# Designing a minibinder against a Desulfosporosinus acetyltransferase

The target is an acetyltransferase from Desulfosporosinus, or possibly one domain of it. Its site combines helices, strands and loops, and offers aromatic, aliphatic and charged side chains.

Target sequence: MERDKSMKQGLIAVAGETEHLLIRDSVFLECEELQRMNEASDYLQNWVGWKTPEDYASKTLTEGNLPPGGTRDRFRAKSLYLKQTSKLIGVLELYHGYPQEEVLWIGWLFIHSSFQRRGYAQETVEYLFSEAKKANFKKIRVGVGLKNWPALRFWYRNGFRQLVGIIGDKVYSERTFASIGLEKDV

Starting binder, 65 residues: MSEKERVARRFSELVEEAVREGLFDESSQAALREAARQFASNPSLYRRLDRDPGDFWRAAVAGPD

This is the structural model for those sequences.
């Protein structure tokens, strides 16, 4: 029984464009550049609770970053390019169908600090809602660390205001102790 | 006080600190306060993972703003 073809109908498109961005599935040729992009997010480590591991991009591109019970074929890493310059300016990670089939989970979204505050993250989220509708998702969900106020502000501003859960760290700490699950209907 | 109740109280305190510091616009303040109230009145929204959160996806982080 070949399930691969039926599962492709529920994935965000391999490539797409917005006003300023080309957004496409990451490929292994980009591995070193993606590793550097993720390491450029390490200034956020106190809010996200970890630093980029040395082999992060390689493992992401080969194994994926999967939720409990997830499968590699439902995970996609995306590269965000500025169309005008062809420069990589951000990364996006998606899991298609977590915690339920109709939910698109945004696992990671980062815009390089040199390109922040220019609307590119907002443009990416708007693109994802349009594409999620085409792929028959009903909801988009994110997790945000408590005390990550810039991210929380961004997601609330984008209408992610439905509280779906609070997931505590294994060990309580002053730095981070929980993540808040937020959701928006497509 | 249970752990769930302690976390809910701490979340409410953090929300009020963030509002006091001017970190949110008016509509976001209202929504965030409502989330804190929801949590305080229903601490069962809080769950502990069997495993470290690092065994699952990182919390989504917006670089903008």
């Amino acid at each position: 029984m070949e399930r691969d073809k039926s599962m492709k109908q529920g994935l965000i498109a391999v490539a797409g464009e917005t006003e300023h961005l080309l957004i496409r599935d990451s490929v292994f040729l980009e591995c070193e550049e993606l590793q550097r992009m993720n390491e450029a997010s390490d200034y956020l480590q106190n809010w996200v609770g970890w630093k980029t591991p040395e082999d992060y991009a390689s493992k992401t591109l080969t194994e994926g970053n999967l939720p409990p019970g997830g499968t590699r074929d439902r995970f996609r890493a995306k590269s965000l390019y500025l169309k005008q310059t062809s420069k990589l300016i951000g990364v996006l990670e998606l899991y298609h169908g977590y915690p339920q089939e109709e939910v698109l989970w945004i696992g990671w979204l980062f815009i390089h600090s040199s390109f922040q505050r220019r609307g590119y993250a907002q443009e990416t989220v708007e693109y994802l809602f349009s594409e999620a509708k085409k792929a028959n998702f009903k909801k988009i969900r994110v997790g945000v660390g408590l005390k990550n106020w810039p991210a929380l502000r961004f997601w609330y501003r984008n209408g992610f205001r439905q509280l779906v859960g609070i997931i505590g760290d294994k060990v309580y700490s002053e730095r981070t102790f929980a993540s808040i699950g937020l959701e928006k209907d497509v | 006080m249970s752990e769930k109740e302690r976390v809910a109280r701490r979340f409410s305190e953090l929300v009020e600190e963030a509002v006091r510091e001017g970190l949110f616009d008016e509509s976001s303040q209202a929504a965030l306060r409502e989330a804190a109230r929801q949590f305080a009145s229903n601490p069962s929204l809080y769950r502990r993972l069997d495993r470290d959160p690092g065994d699952f996806w990182r919390a989504a982080v917006a670089g903008p703003d």

All structures and binding effects here come from a prediction model, so they are plausible estimates rather than measurements. Each variant is made from the baseline, the best design so far, and compared with it. Changed residues always belong to the binder, and the partners they touch belong to the target.

## Variant 1

Q: Strand residue Arg48 touches the target's Lys170, and loop residue Phe56 meets Pro67, Tyr98 and Trp105. What happens with proline in place of Arg48 and tryptophan in place of Phe56?

A: The variant ranks far lower and cannot be placed reliably. Proline lacks a backbone NH and may disrupt the strand, or tryptophan may be too bulky.

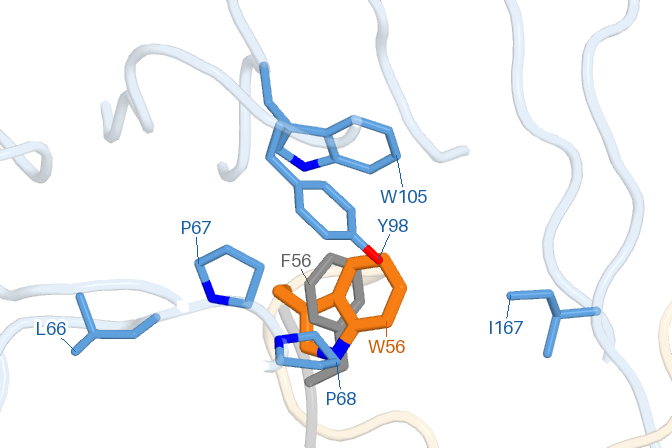
Tryptophan in place of Phe56 near the target's Pro67, Tyr98 and Trp105, with the old side chain gray, the new one orange and target residues blue. In every panel, a dashed line is a polar contact in that particular model; only those that persist from model to model count as bonds in the text.

## Variant 2

Q: Loop residue Leu45 touches Leu163 and pairs its backbone with Ile166. What about tyrosine in place of both Leu45 and Phe56, the neighbor of Trp105?

A: Binding is predicted to be far worse, with no dependable pose. A ring at 45 might crowd the backbone pairing, but neither change is isolated.

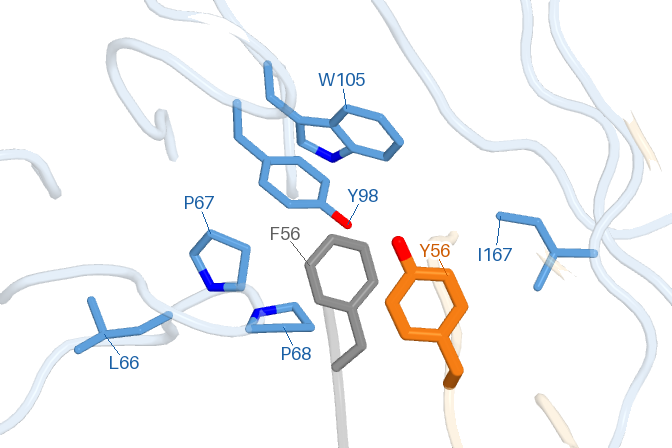
Tyrosine in place of Phe56, overlaid on the earlier pose near the target's Pro67 and Trp105.

## Variant 3

Q: In the binder's final loop, Arg58 contacts the target's Trp50, Tyr56 and Trp108, while Ala60 touches Val142 and Trp155 and hydrogen-bonds to Gly143. How do phenylalanine in place of Arg58 and serine in place of Ala60 fare?

A: They score far below the baseline, and the pose is uncertain. Phenylalanine cannot make arginine's side-chain hydrogen bond, and serine's hydroxyl may suit nonpolar surroundings poorly.

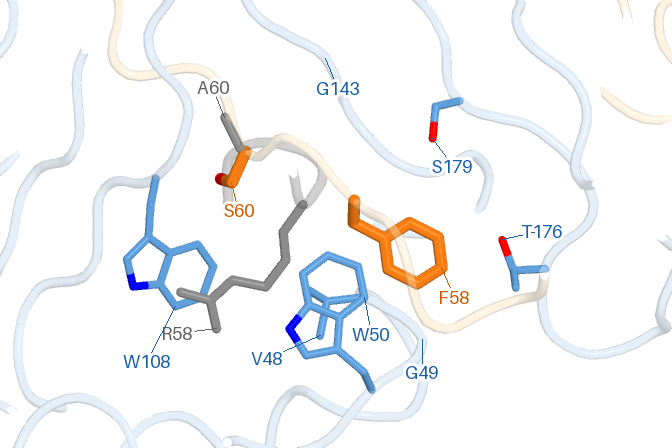
Phenylalanine in place of Arg58 and serine in place of Ala60, overlaid on the earlier pose near the target's Trp50, Trp108 and Gly143.

## Variant 4

Q: Phe24 touches Trp149 and Arg153, Ala35 in the second helix grazes Tyr156 and Leu163, Leu49 meets Ile167, and Phe56 lies against Trp105. What follows from tyrosine in place of Phe24 and Phe56, valine in place of Ala35, and lysine in place of Leu49?

A: This variant ranks higher and becomes the baseline. The pose shifts: Val35 reaches Leu163 and Ile180, while Lys49 bonds to Gly168's backbone and forms a salt bridge with Asp169. The binder's Tyr56 meets Ile167, and Tyr24 has no consistent partner. Fuller packing and charge pairing plausibly help, though no single change can take the credit.

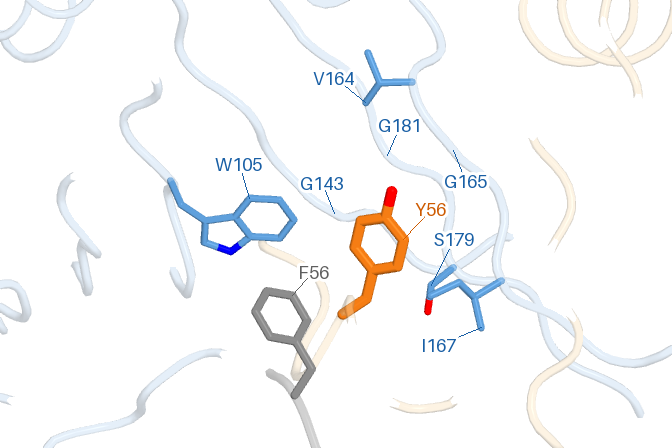
Tyrosine in place of Phe56 near the target's Trp105 and Ile167, with the old binder overlaid on the new pose.

## Variant 5

Q: On the second helix, Ser27 touches Arg153 and hydrogen-bonds to Arg157, and Glu34 rests on Tyr156. What do glutamate in place of Ser27 and aspartate in place of Glu34 do?

A: The pair is predicted to bind better, and both are carried forward. Glu27 forms a salt bridge with Arg157, and Asp34 adds a hydrogen bond to Tyr156. Either could contribute, since carboxylates suit both arginine and a tyrosine hydroxyl.

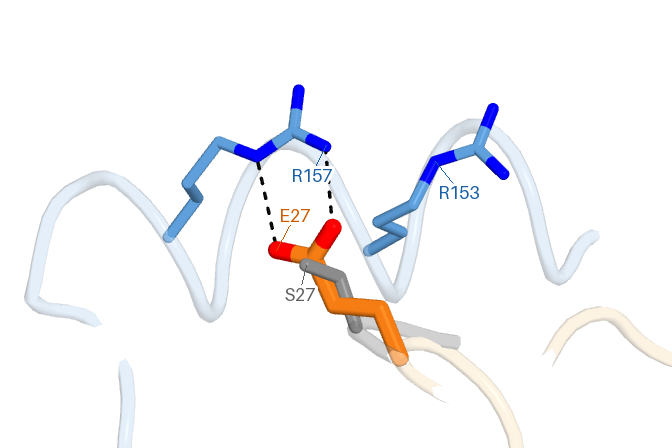
Glutamate in place of Ser27 beside the target's Arg153 and Arg157.

## Variant 6

Q: Glu27 and Asp65 pair with Arg157, Gln38 hydrogen-bonds to the backbone of Arg161 and Leu163, and Ala59 touches Val144. What about tyrosine in place of Glu27, asparagine in place of Gln38, serine in place of Ala59 and proline in place of Asp65?

A: The result ranks far lower. Tyr27 bonds to Arg161 and Ser59 to Ser179, but both salt bridges disappear, as do the hydrogen bonds from 38. Asparagine may be too short to reach that backbone.

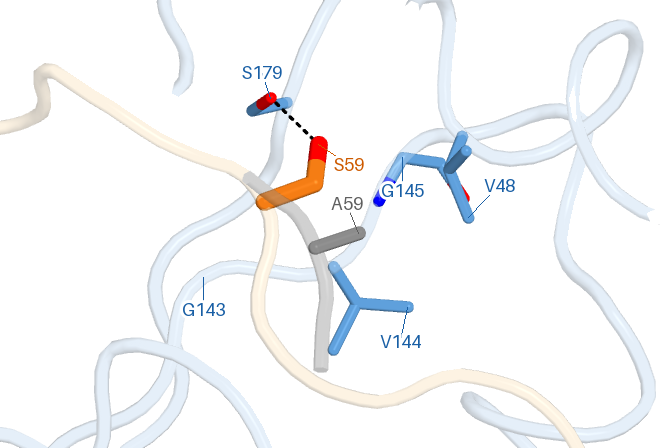
Serine in place of Ala59 near the target's Val144 and Ser179.

## Variant 7

Q: Loop residue Leu23 has no regular partner, while Leu45 lies along Leu163, Val164 and Gly165. How do valine in place of Leu23 and alanine in place of Leu45 compare?

A: They score about level, so the baseline stays. Val23 remains unengaged. Ala45 loses the packing but keeps the backbone bond to Ile166, suggesting that the backbone matters more here.

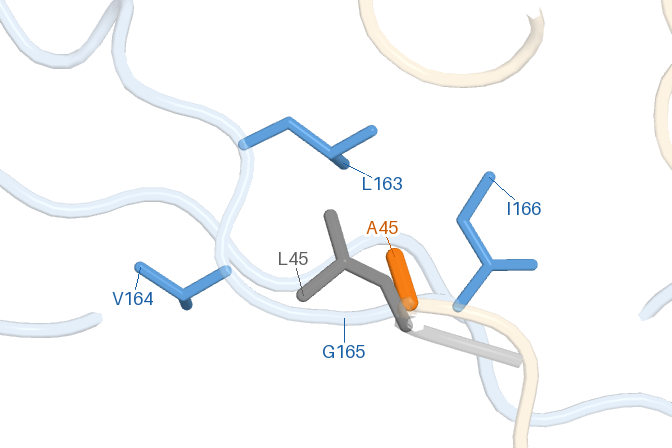
Alanine in place of Leu45 beside the target's Leu163 to Ile166.

## Variant 8

Q: Leu23 is unengaged, and Arg58 sits among aromatic rings, forming a salt bridge with Glu93. What happens with arginine in place of Leu23 and asparagine in place of Arg58?

A: Predicted binding is about the same, and neither change is kept. Arg23 pairs with Glu174, while Asn58 trades arginine's contacts for a hydrogen bond to Gly107's backbone. The gains may offset the losses.

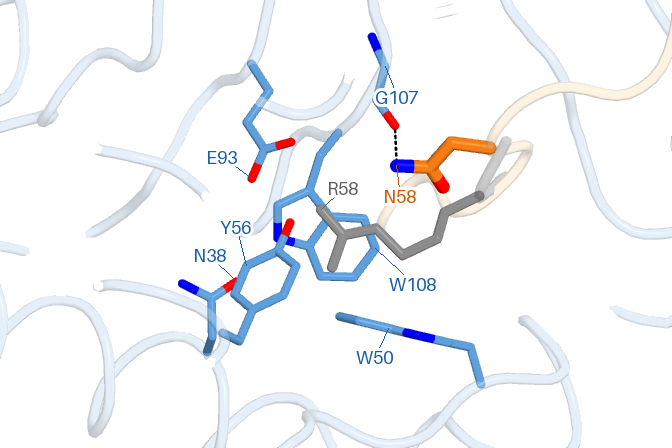
Asparagine in place of Arg58 near the target's Glu93, Gly107 and Trp108.

## Variant 9

Q: Glu27 and the terminal Asp65 both form salt bridges with Arg157. What about serine in place of Glu27 and proline in place of Asp65?

A: The variant ranks alongside the baseline, which stays. Ser27 only brushes Arg153, and Pro65 only brushes Arg117. These salt bridges appear dispensable, which points toward Asp34 in variant 5 and toward the other changes in variant 6.

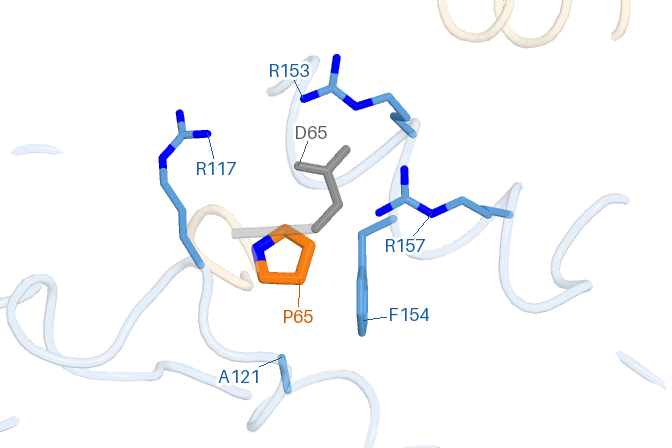
Proline in place of Asp65 near the target's Arg117 and Arg157.

## Variant 10

Q: Ser28 touches Trp149, Phe39 touches Ile166, Arg47 pairs with the backbone of Ile166 and Gly168, and Ala62 meets Phe154. What follows from asparagine in place of Ser28, glutamate in place of Phe39, alanine in place of Arg47 and threonine in place of Ala62?

A: This combination scores far below the baseline and yields no trustworthy pose. Putting a charge against nonpolar Ile166 is one plausible cause among several.

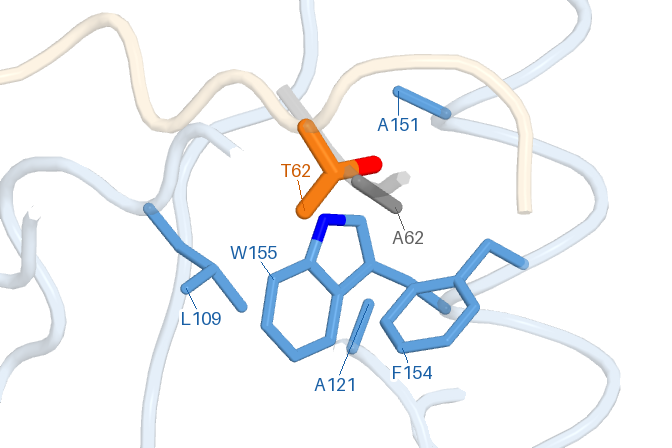
Threonine in place of Ala62 near the target's Ala151, Phe154 and Trp155.

## Variant 11

Q: Strand residue Arg47 also rests on Ile167, and loop residue Ala62 lies against Phe154. How does tyrosine in place of both fare?

A: It ranks about equally and is not kept. Tyr47 preserves the strand contacts, while Tyr62 adds Gln116 and a backbone bond to Asn148. Both positions seem to have room for a ring.

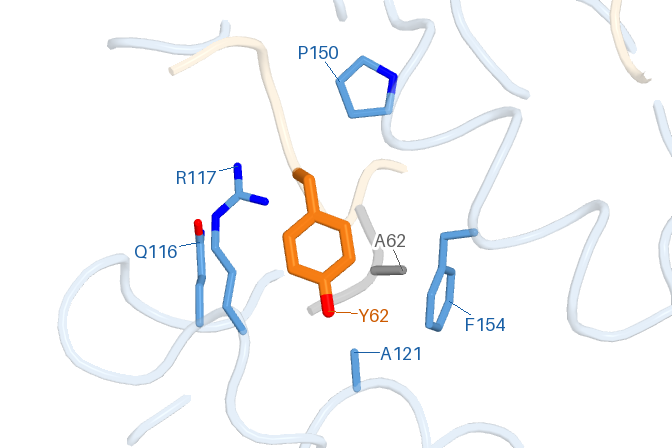
Tyrosine in place of Ala62 near the target's Gln116 and Phe154, with the old binder overlaid on the new pose.

## Variant 12

Q: In this baseline Tyr24 touches Trp149, and Arg47 runs along Ile166 to Gly168. What about aspartate in place of Tyr24 and leucine in place of Arg47?

A: Predicted binding hardly moves, and the baseline stands. Asp24 loses the contact, while Leu47 keeps the backbone bonds and Ile167. Position 47 apparently accepts varied sizeable side chains because it bonds through its backbone.

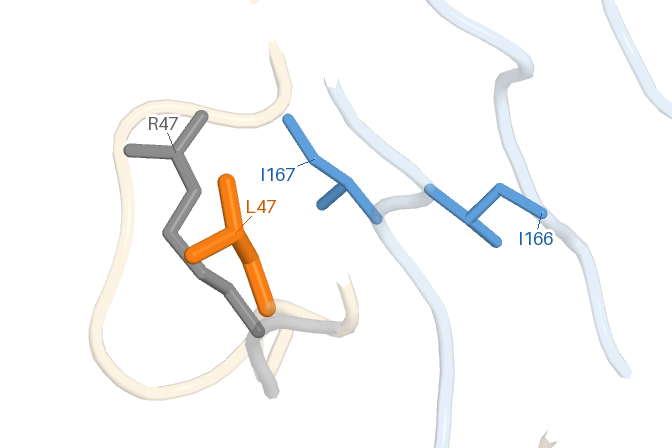
Leucine in place of Arg47 beside the target's Ile166 and Ile167.

## Variant 13

Q: Asp34 hydrogen-bonds to Tyr156, and Ala60 touches Trp155 while bonding to Gly143. What do arginine in place of Asp34 and glycine in place of Ala60 do?

A: The variant is predicted to bind worse. Arg34 leaves Tyr156 for the like-charged Arg161. Gly60 keeps its backbone bond but, lacking a methyl group, loses Trp155. Either loss could explain the drop.

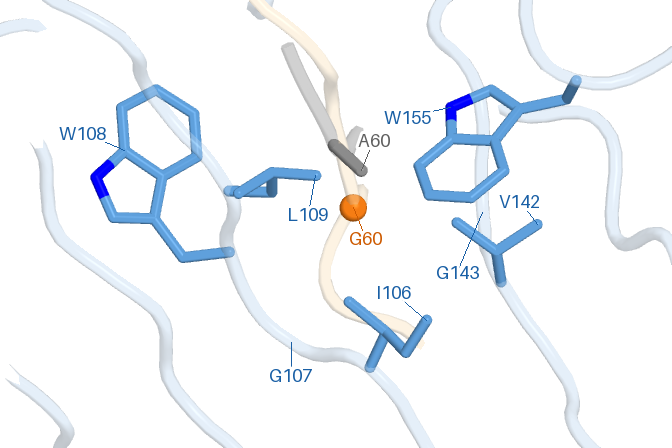
Glycine in place of Ala60 near the target's Gly143 and Trp155.

## Variant 14

Q: Leu32 on the second helix touches Leu152, and loop residue Ala59 touches Val144. What happens with tyrosine in place of Leu32 and serine in place of Ala59?

A: The pair scores above the baseline and replaces it. Tyr32 contacts Leu146, Trp149 and Leu152 and hydrogen-bonds to the backbone of the first two, while Ser59 bonds to Asn148. The ring probably fills this nonpolar patch better, although serine may contribute too.

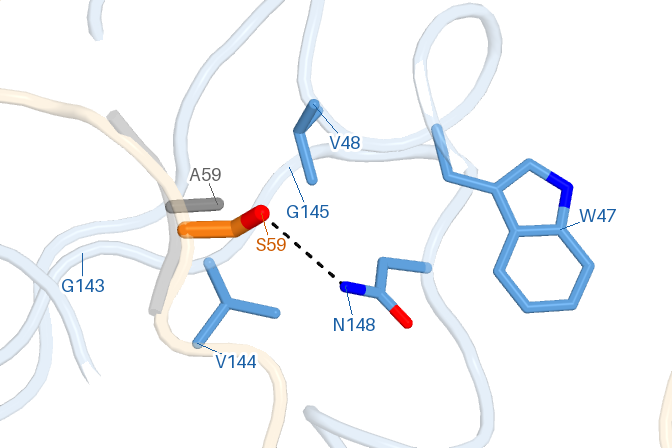
Serine in place of Ala59 near the target's Val144 and Asn148.

## Variant 15

Q: Tyr32 bonds to the target's backbone, and the binder's Tyr56 now touches Asn65, Leu66, Pro67, Tyr95 and Trp105. What about phenylalanine in place of both?

A: The variant ranks about the same, so the tyrosines stay. Phe32 loses the hydrogen bonds but meets Trp149, Leu152 and Arg153, and Phe56 meets Pro67, Tyr98 and Trp105. The rings seem more important than their hydroxyls.

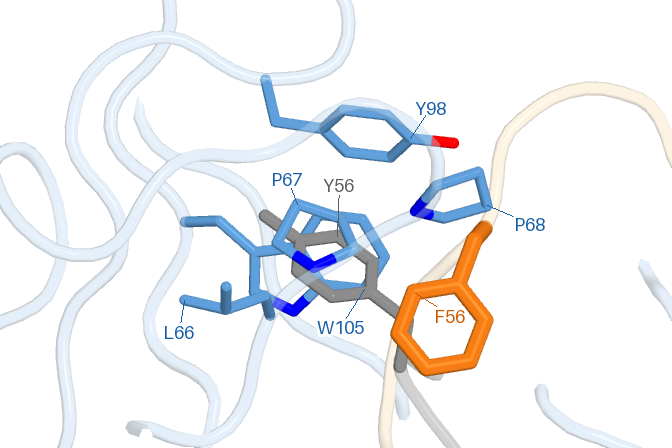
Phenylalanine in place of the binder's Tyr56 near the target's Pro67, Tyr98 and Trp105, with the old binder overlaid on the new pose.

## Variant 16

Q: Neither Glu21 on the first helix nor Ala40 on the second has a lasting partner. How do arginine in place of Glu21 and serine in place of Ala40 compare?

A: They score level with the baseline and are dropped. Arg21 gains a salt bridge with Glu174, and Ser40 stays unengaged. A peripheral charge pair may add little because water competes for it.

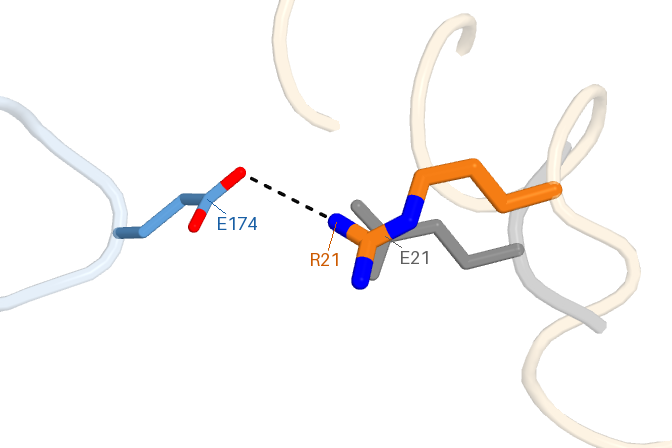
Arginine in place of Glu21 beside the target's Glu174.

## Variant 17

Q: Ser28 rests on Trp149, and loop residue Asp50 has no steady partner. What follows from alanine in place of Ser28 and serine in place of Asp50?

A: Binding is predicted to be similar, leaving the baseline unchanged. Ala28 still touches Trp149, and Ser50 finds no partner. The hydroxyl at 28 appears unnecessary.

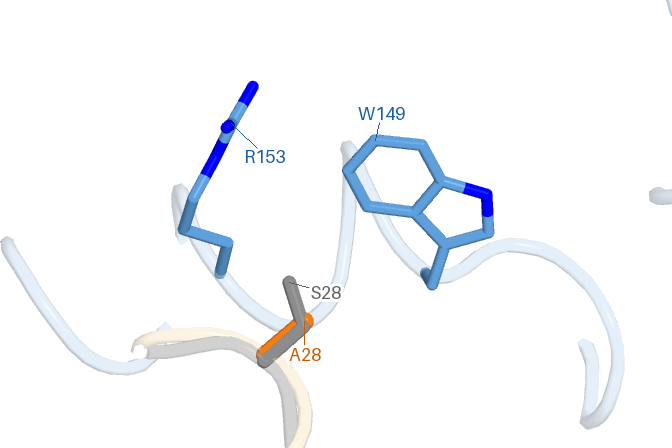
Alanine in place of Ser28 near the target's Trp149 and Arg153.

## Variant 18

Q: Leu14 touches Tyr172, Asp25 pairs with Arg153, Gln38 bonds to the target's backbone, and Arg58 pairs with Glu93. What about arginine in place of Leu14, alanine in place of Asp25 and Gln38, and isoleucine in place of Arg58?

A: This variant ranks far lower. Arg14 keeps Tyr172, Ala25 touches Trp149, Ala38 retains only packing on Leu163, and Ile58 moves to Trp105, Ile167 and Ser179. The combined loss of hydrogen bonds and salt bridges is probably costly.

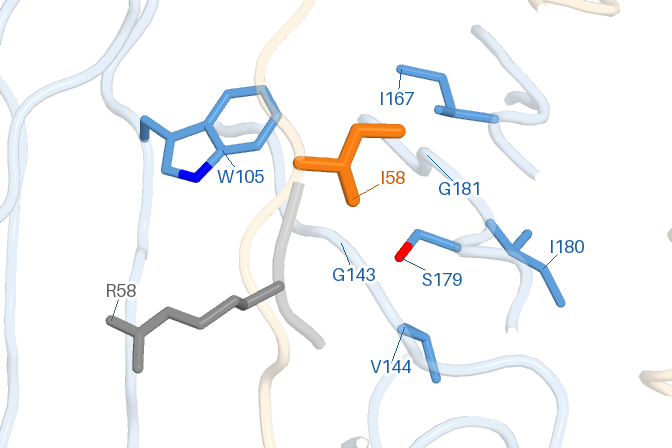
Isoleucine in place of Arg58 near the target's Trp105, Ile167 and Ser179, with the old binder overlaid on the new pose.

## What the predictions favor

Variant 14, which includes the changes from variants 4 and 5, is the best design. It ranks far higher than the start, and its predicted interface is confident.

Final binder: MSEKERVARRFSELVEEAVREGLYDEESQAAYRDVARQFASNPSLYRRKDRDPGDYWRSAVAGPD

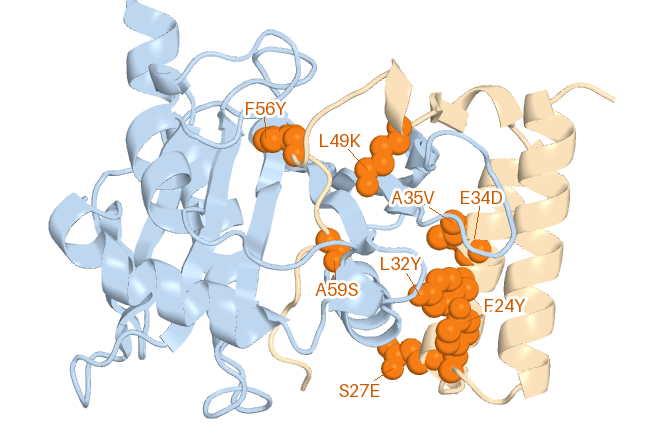
The final complex, with the target pale blue, the binder pale orange and side chains that differ from the start as orange spheres.

On the binder's second helix, the predictions favor an aromatic ring at 32 against the target's Trp149 and Leu152, valine at 35 against Leu163 and Ile180, and phenylalanine at 39 against Ile166. Aspartate at 34 and glutamine at 38 supply hydrogen bonds to the target's Tyr156 and nearby backbone.

Binder positions 45, 47 and 49 pair with the target's backbone from Ile166 to Gly168. Side chains at 45 and 47 have some freedom, and lysine at 49 complements the target's Asp169. In the binder's final loop, the predictions favor phenylalanine or tyrosine at 56, a polar residue at 58, serine at 59 and alanine at 60. Salt bridges from binder positions 21, 27 and 65 seem to add little.

Because changes come in groups, the cautions are tentative. The predictions disfavor combinations that shorten Gln38, replace Ala60, make 58 nonpolar, or put arginine at 34, glutamate at 39, tyrosine at 45, proline at 48 or tryptophan at 56.